# Reshaping a nanobody against Rhizosolenia acyl carrier protein

The surface this nanobody covered on the acyl carrier protein of Rhizosolenia was a helix with exposed hydrophobic side chains, bordered by acidic loops.

Target sequence: MNESEIFEKVKKEICIQLPLNDPSKITRNSDYLNDLGADSLDVIELVMKFEYEFNMEINDRAASKIETVQDTIDYILKFQNKEILY

Starting nanobody: QVQLVESGGGLVQTGDSLRLSCAASGRTDNIDLMGWFRQAPGKERELVAAIKVVDGRTYYADFAKGRFTISRDNAKNMLYLRMSSLKPEDTAVYYCAAAVKVIVGGRKKLDFYWGQGTQVTVSS

Modelled complex:
């Protein structure tokens, strides 16, 4: 799954979790707390939804470092690269 | 800035109930979220349940739904986890955690604080 496809899936999940009207206003640099109106529980719920959607585990250390949409994309890419054996 | 002290762990039998407590002290005014995590030997720490301080909205991991209840006493700054129908796989160190909203350089960030943990052991 390429980065652009990941971004579109992440945007859809953000719009479901948060009361955002327009997914086109979400950018890779959007900050969950500062730009998207998320609170701490929203962030935890999003992380759990991403784990389910991408068949991955996001440990509490990685979750604490996720502040922007790009941070989420970067982590998903790193996980997918680790799952590619050979 | 925030201190968390868990209590209530112990050795119990399969099917038993147990209530964990967490006392929060220090600069507790800015706590945004509190929760319980657990870590079994050889496994990564995992979220059990969380509660939003302002409105009481809760989240539960799938394994906790129907068996565990998170609650908070705002006046006492106490967080609780009632665990019922305990199973050997619930054996772990249980950690109280708090997320504090801070402003750094004009931007909101979350600082996380952890207790020292309380052991729960469920025998078969």
């Amino acid at each position: 799954m390429n980065e652009s496809e990941i971004f579109e899936k992440v945007k859809k999940e953000i719009c479901i979790q948060l009361p955002l009207n327009d997914p086109s206003k979400i950018t890779r640099n959007s900050d969950y707390l500062n730009d998207l109106g998320a609170d701490s529980l929203d962030v935890i719920e999003l992380v759990m939804k991403f784990e389910y959607e991408f068949n991955m585990e996001i440990n509490d250390r990685a979750a604490s470092k996720i502040e922007t949409v790009q941070d989420t994309i970067d982590y998903i890419l790193k996980f997918q690269n680790k799952e590619i054996l050979y | 800035q925030v201190q968390l002290v868990e209590s209530g762990g112990g050795l119990v039998q399969t099917g038993d109930s147990l209530r964990l407590s967490c006392a929060a002290s220090g600069r507790t005014d800015n706590i945004d979220l509190m929760g319980w995590f657990r870590q079994a030997p050889g496994k990564e720490r995992e979220l059990v349940a969380a509660i939003k301080v302002v409105d009481g909205r809760t989240y539960y991991a799938d394994f906790a739904k129907g068996r565990f209840t998170i609650s908070r006493d705002n006046a006492k700054n106490m967080l609780y986890l009632r665990m019922s129908s305990l199973k050997p796989e619930d054996t772990a160190v249980y950690y109280c955690a708090a997320a504090v909203k801070v402003i750094v350089g004009g931007r909101k960030k979350l600082d996380f604080y952890w207790g020292q943990g309380t052991q729960v052991t469920v025998s078969s």

Numbering runs sequentially along each chain, not by an antibody scheme, and residues belong to the binder unless marked as the target's. At the start, the binding loops CDR1 and CDR2 met the target around D39, S40, L41 and I44, while CDR3 reached target D31, N34, D35 and E67.

Every structure and outcome here reflects a computational prediction, not a lab measurement. A script chose the substitutions, and each mutant was compared with the parent sequence, the best design up to that point.

## D32K/R57F/K109R

Predicted affinity for D32K/R57F/K109R went sharply down. In the parent sequence, D32 in CDR1 hydrogen-bonded to target S40, while R57 in CDR2 and K109 in CDR3 formed salt bridges with target D39 and E67, respectively. The mutant could not be placed reliably, and no single substitution could be blamed.

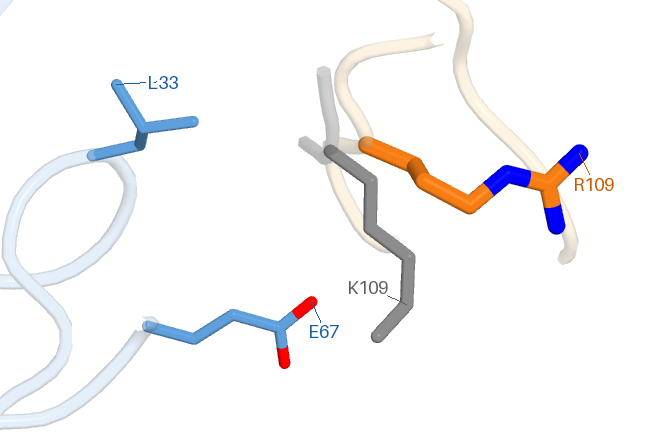
K109R overlaid on the earlier pose near target L33 and E67, with the old side chain gray, the new one orange and target residues blue. Dashes in these pictures mark polar contacts in a single prediction; only those that persist from model to model count as bonds in the text.

## K52L

The predicted affinity of K52L, set against the parent sequence, came out about even. This CDR2 lysine had formed a salt bridge with target D39, whereas leucine only grazed target D39 and S40. R107 also lost its bridge to target D31. Neither charge pair seemed essential, but the substitution was not kept.

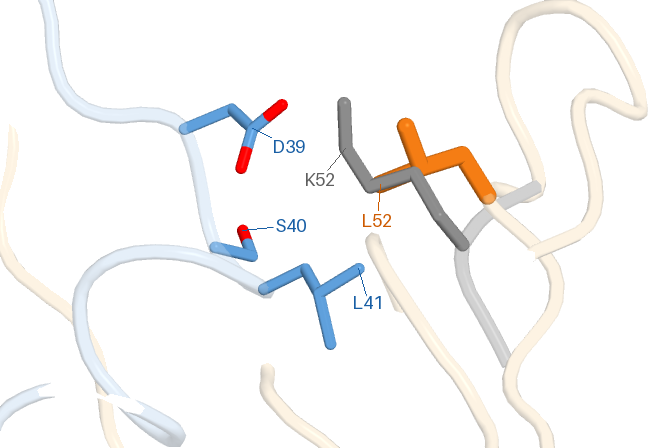
K52L beside target D39, S40 and L41.

## L33K/K108R/L110Q

Modelled engagement of the target by L33K/K108R/L110Q waned greatly. Binder L33 in CDR1 had rested against target S40, L41 and I44. In CDR3, K108 had contacted target L33 and N34, and L110 target L33 and S40. No dependable pose emerged, perhaps because polar side chains are costly to bury where leucines once fitted.

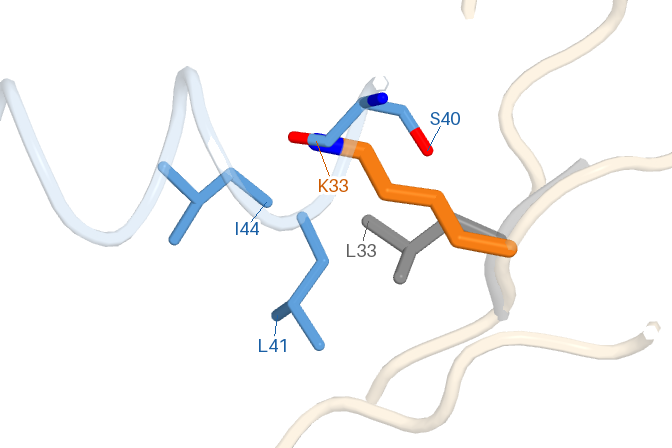
Binder L33K overlaid on the earlier pose near target S40, L41 and I44.

## R107V

For R107V, the affinity prediction pointed down. The CDR3 arginine had bridged to target D31 and D35 and leaned on target N34, while valine merely brushed that asparagine. A short, neutral side chain probably lacked both the reach and the charge for this acidic loop, and R107 stayed.

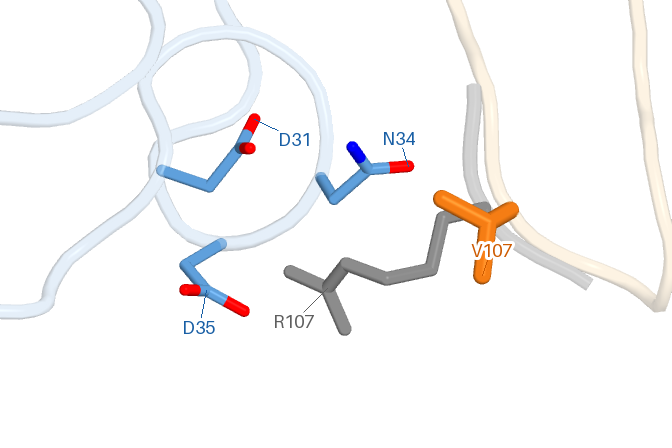
R107V near target D31, N34 and D35.

## T58A

Compared with the parent sequence, T58A finished roughly level in predicted affinity. This CDR2 threonine had only skimmed target L41, and alanine made no lasting contact. There was apparently little to lose here, and the parent sequence stood.

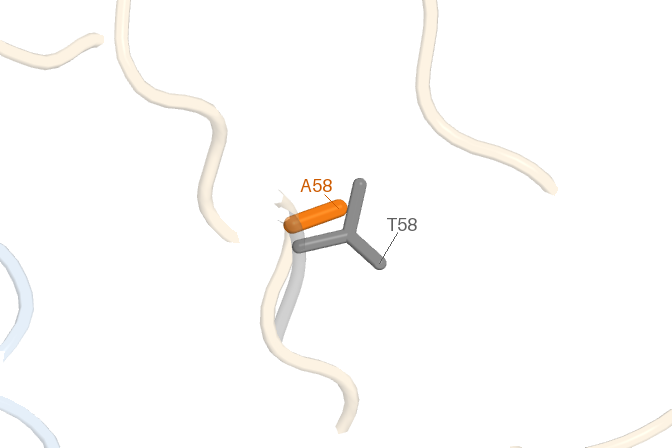
T58A, with no target residue close enough to draw.

## L33Y/A50V/R107G

Computed engagement fell steeply with L33Y/A50V/R107G. The mutant enlarged binder L33 against the target helix, added bulk at CDR2 position 50 near target L41, and removed the arginine that paired with target D31 and D35. Its placement was uncertain. Losing R107 plausibly contributed, given the valine result.

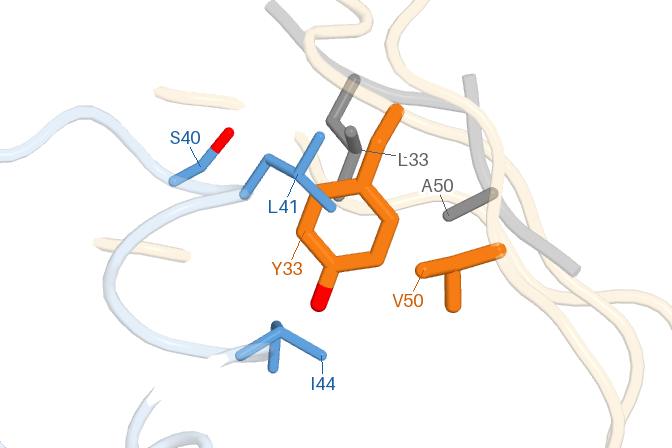
Binder L33Y and A50V near target S40, L41 and I44.

## D32A/L33D/T58F

The predicted affinity of D32A/L33D/T58F went down. Alanine could not reproduce the side-chain hydrogen bond from D32 to target S40, and phenylalanine added bulk at a marginal contact. Aspartate brought charge to a position facing target L41 and I44, a likely mismatch, though there was no trustworthy pose to confirm it.

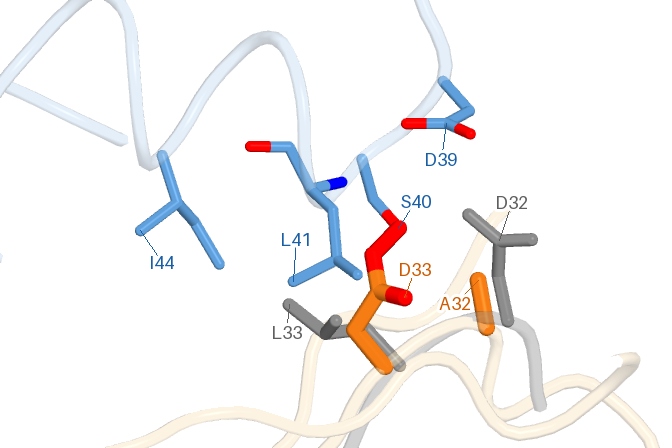
Binder L33D and D32A near target D39, S40, L41 and I44.

## L33Q/A50G/R107N

Set against the parent sequence, L33Q/A50G/R107N came out far behind in predicted affinity. The leucine facing the target helix turned polar, position 50 lost its methyl group, and position 107 lost the charge that suited target D31 and D35. The model found no convincing arrangement, possibly because packing and charge pairing suffered together.

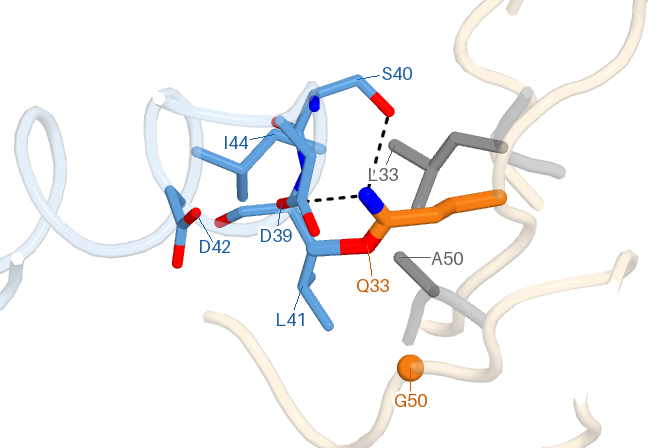
Binder L33Q and A50G near target S40, L41 and I44.

## A50W

Predicted engagement of the target by A50W intensified. Alanine had scarcely reached target L41, but the large tryptophan ring settled against target I44. Nearby, K52 gained a hydrogen bond to target S40. The ring probably filled spare room over the hydrophobic helix, shielding it from water. This mutant became the parent sequence.

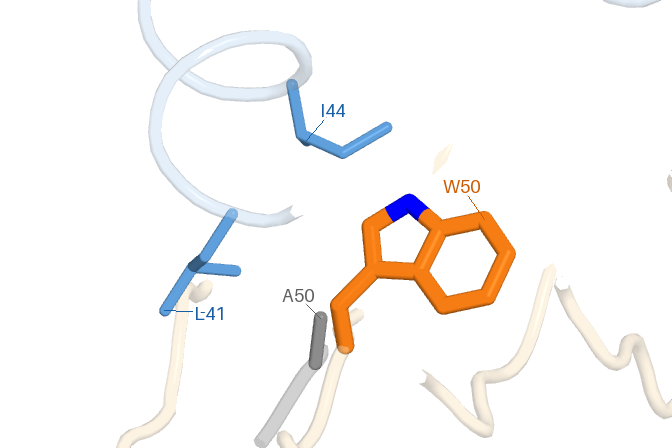
A50W beside target L41 and I44.

## D32E/K52M/Y59F

For D32E/K52M/Y59F, predicted affinity moved down. E32 kept the hydrogen bond to target S40, and F59 in CDR2 lay against target E45 and M48 as tyrosine had. Methionine exchanged the bond from K52 to target S40 for contact with target D39. That may have mattered, but such similar contacts did not clearly explain the decline.

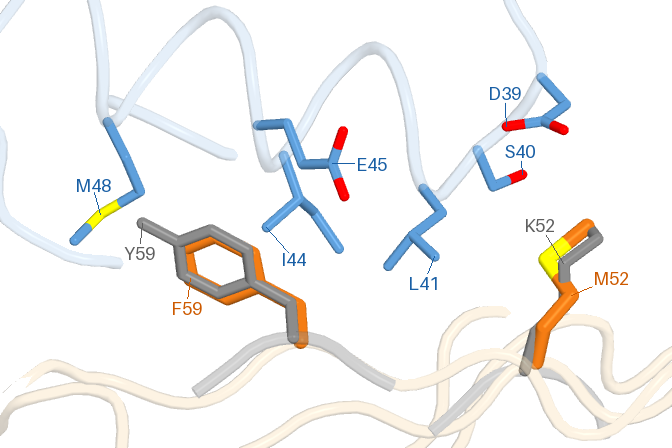
Y59F and K52M near target D39, S40, E45 and M48.

## L33F/Y59R/F112M

The modelled affinity of L33F/Y59R/F112M trailed the parent sequence by a wide margin. Binder L33 had covered target S40, L41 and I44, Y59 had met target E45 and M48, and F112 in CDR3 had touched target S64. With all three reshaped and no reliable pose, the cause remained open.

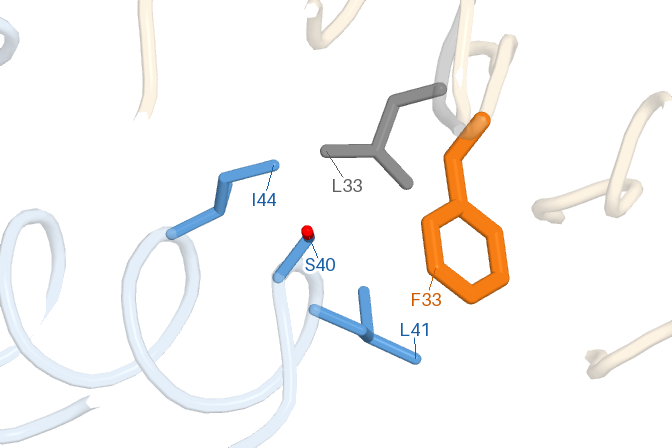
Binder L33F near target S40, L41 and I44.

## R107P/K108Q/L110Q

Predicted engagement by R107P/K108Q/L110Q faded severely. This CDR3 stretch had contacted target L33, N34 and S40, with K108 hydrogen-bonding to the target loop. Proline restricts the backbone and glutamine is more polar than leucine, so the stretch may have lost its fit, although the mutant's contacts could not be resolved.

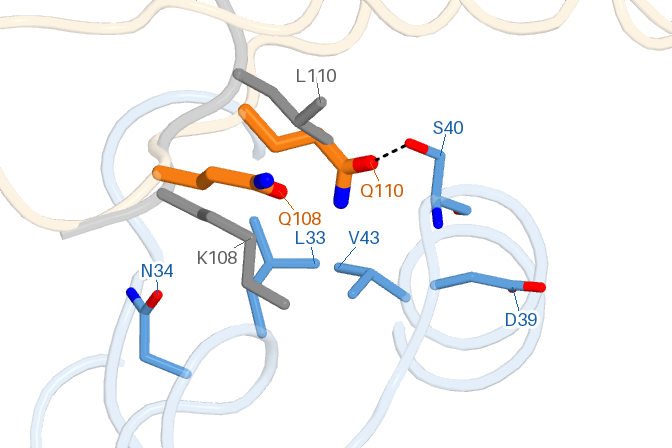
L110Q and K108Q near target L33, N34, S40 and V43.

## K52L/R57I/R107N

The affinity forecast for K52L/R57I/R107N was far down. K52 had bonded to target S40, R57 had paired with target D39, and R107 had rested on target N34. No credible pose remained. K52L alone had been tolerated in the starting design, but removing three positive charges facing an acidic target may have been too much.

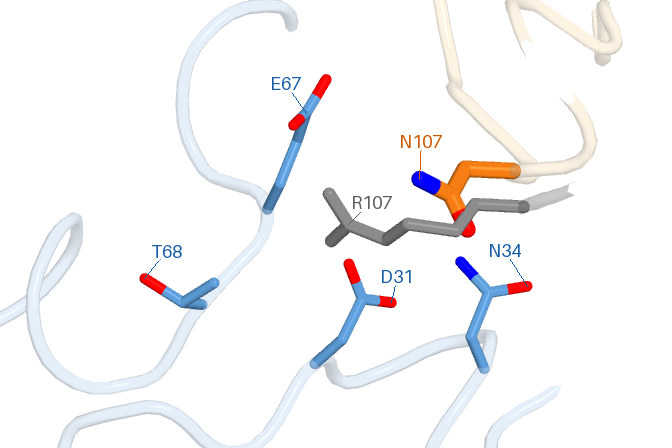
R107N near target D31, N34, E67 and T68.

## K108I/L110V/F112Q

Beside the parent sequence, K108I/L110V/F112Q came out far behind in computed affinity. The original CDR3 residues had spanned target L33, N34, S40 and S64. Two side chains now branched close to the backbone and an aromatic ring was gone. That could have spoiled the packing, but the complex was too uncertain to tell.

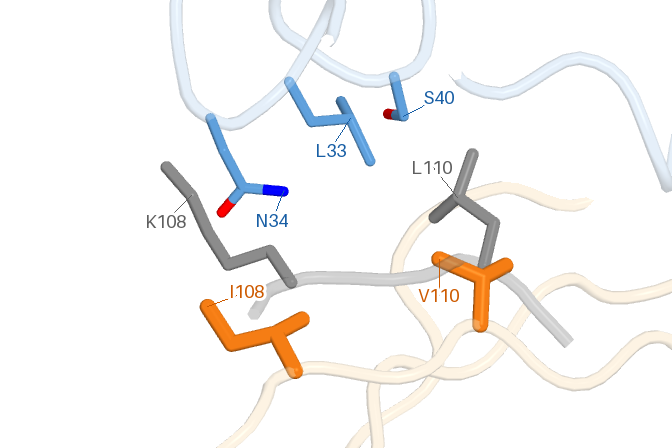
K108I and L110V overlaid on the earlier pose near target L33, N34 and S40.

## D32A/R57K/T58S

Modelled engagement weakened drastically with D32A/R57K/T58S. Lysine preserved the charge that had faced target D39, and serine trimmed a residue that hardly met target L41. Alanine removed the group that bonded to target S40, making it a reasonable suspect, though neither a clear pose nor a single substitution established this.

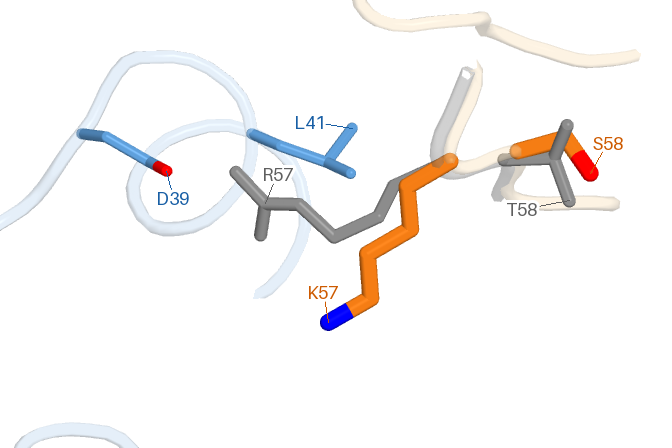
R57K and T58S overlaid on the earlier pose near target D39 and L41.

## Y59D/K109R/L110F

Predicted affinity for Y59D/K109R/L110F dropped a long way. Aspartate lost the tyrosine's contacts with target E45 and M48, and may have been repelled by that glutamate. R109 kept the salt bridge to target E67, and F110 still met target L33 and S40.

The binder also shifted. Framework F37 reached target I44 and M48, and W50 reached target L41, but binder L33 left target S40 and I44, and framework R45 lost its bridge to target D60. The A50W mutant remained the parent sequence.

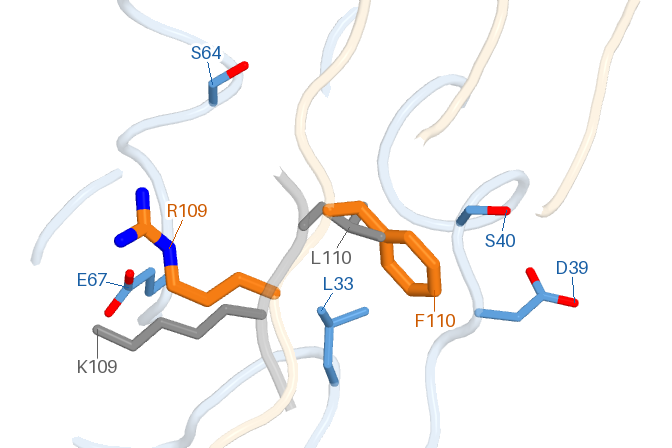
L110F and K109R near target L33, S40 and E67.

## K52F/R57S/T58K

The predicted affinity of K52F/R57S/T58K, set against the parent sequence, came out ahead. Phenylalanine gave up the lysine's hydrogen bond to target S40 and lay against target D39 and L41. Neither S57 nor K58 held a steady contact, so the bridge from R57 to target D39 disappeared.

The pose moved, and the framework gained contacts: F37 with target M48, E44 with target Y52, and an R45 salt bridge with target E51 in place of target D60. Binder L33 left target I44, and Y59 left target E45. Aromatic packing and the new seating may have outweighed these losses, but no substitution could take sole credit. All three were carried forward.

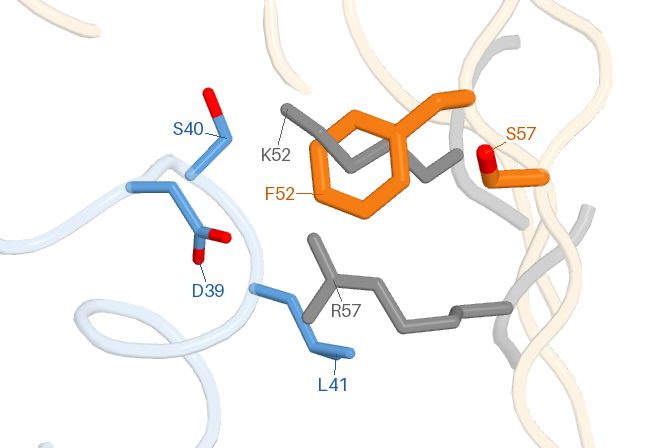
K52F and R57S near target D39, S40 and L41.

## V54S/K58T/F112H

Computed engagement by V54S/K58T/F112H waned sharply. V54 and K58 in CDR2 had made no lasting contact, whereas F112 had nestled among target V43, I44 and A63, with a backbone hydrogen bond to target S64. The more polar histidine was the likeliest culprit, though it was not tested alone and the mutant had no dependable pose.

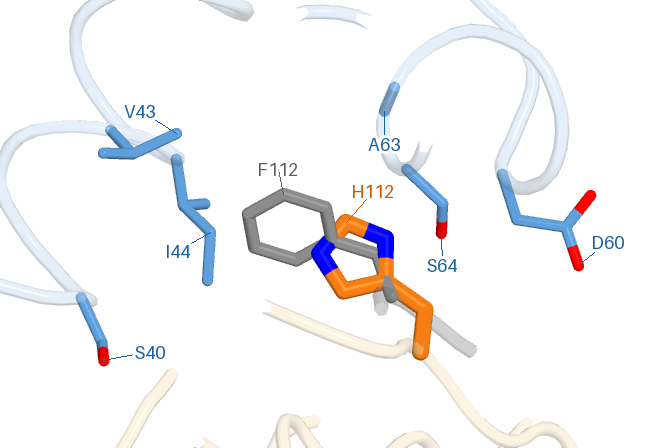
F112H near target V43, I44, A63 and S64.

## What the target wants from a binder

The best design carried A50W/K52F/R57S/T58K. Its interface was confidently modelled, and its predicted binding was far better than at the start.

Best sequence: QVQLVESGGGLVQTGDSLRLSCAASGRTDNIDLMGWFRQAPGKERELVAWIFVVDGSKYYADFAKGRFTISRDNAKNMLYLRMSSLKPEDTAVYYCAAAVKVIVGGRKKLDFYWGQGTQVTVSS

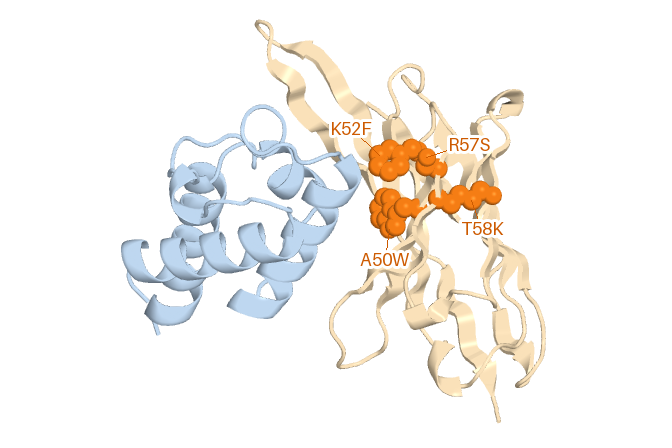
The whole final complex, with the target pale blue, the binder pale orange and side chains that differ from the start as orange spheres.

The predictions favored hydrophobic cover for target L41, V43 and I44, supplied by aromatic W50, F52, Y59 and F112 and by leucines at binder positions 33 and 110. Only W50 showed its benefit as a single substitution. Framework F37, R45 and L47 extended that cover to target M48.

Around this core, the favored design kept positive R107 by target D31 and D35, K109 by target E67, and R45 by target E51. Hydrogen bonds joined D32 to target S40 and, through the backbone, K108 to target N34. Salt bridges to target D39 appeared dispensable.

The predictions argued against a short, neutral residue at 107. They also disfavored mutants that replaced D32 or binder L33, put a charge at 59, or made 110 or 112 polar, although those warnings came only from combined substitutions.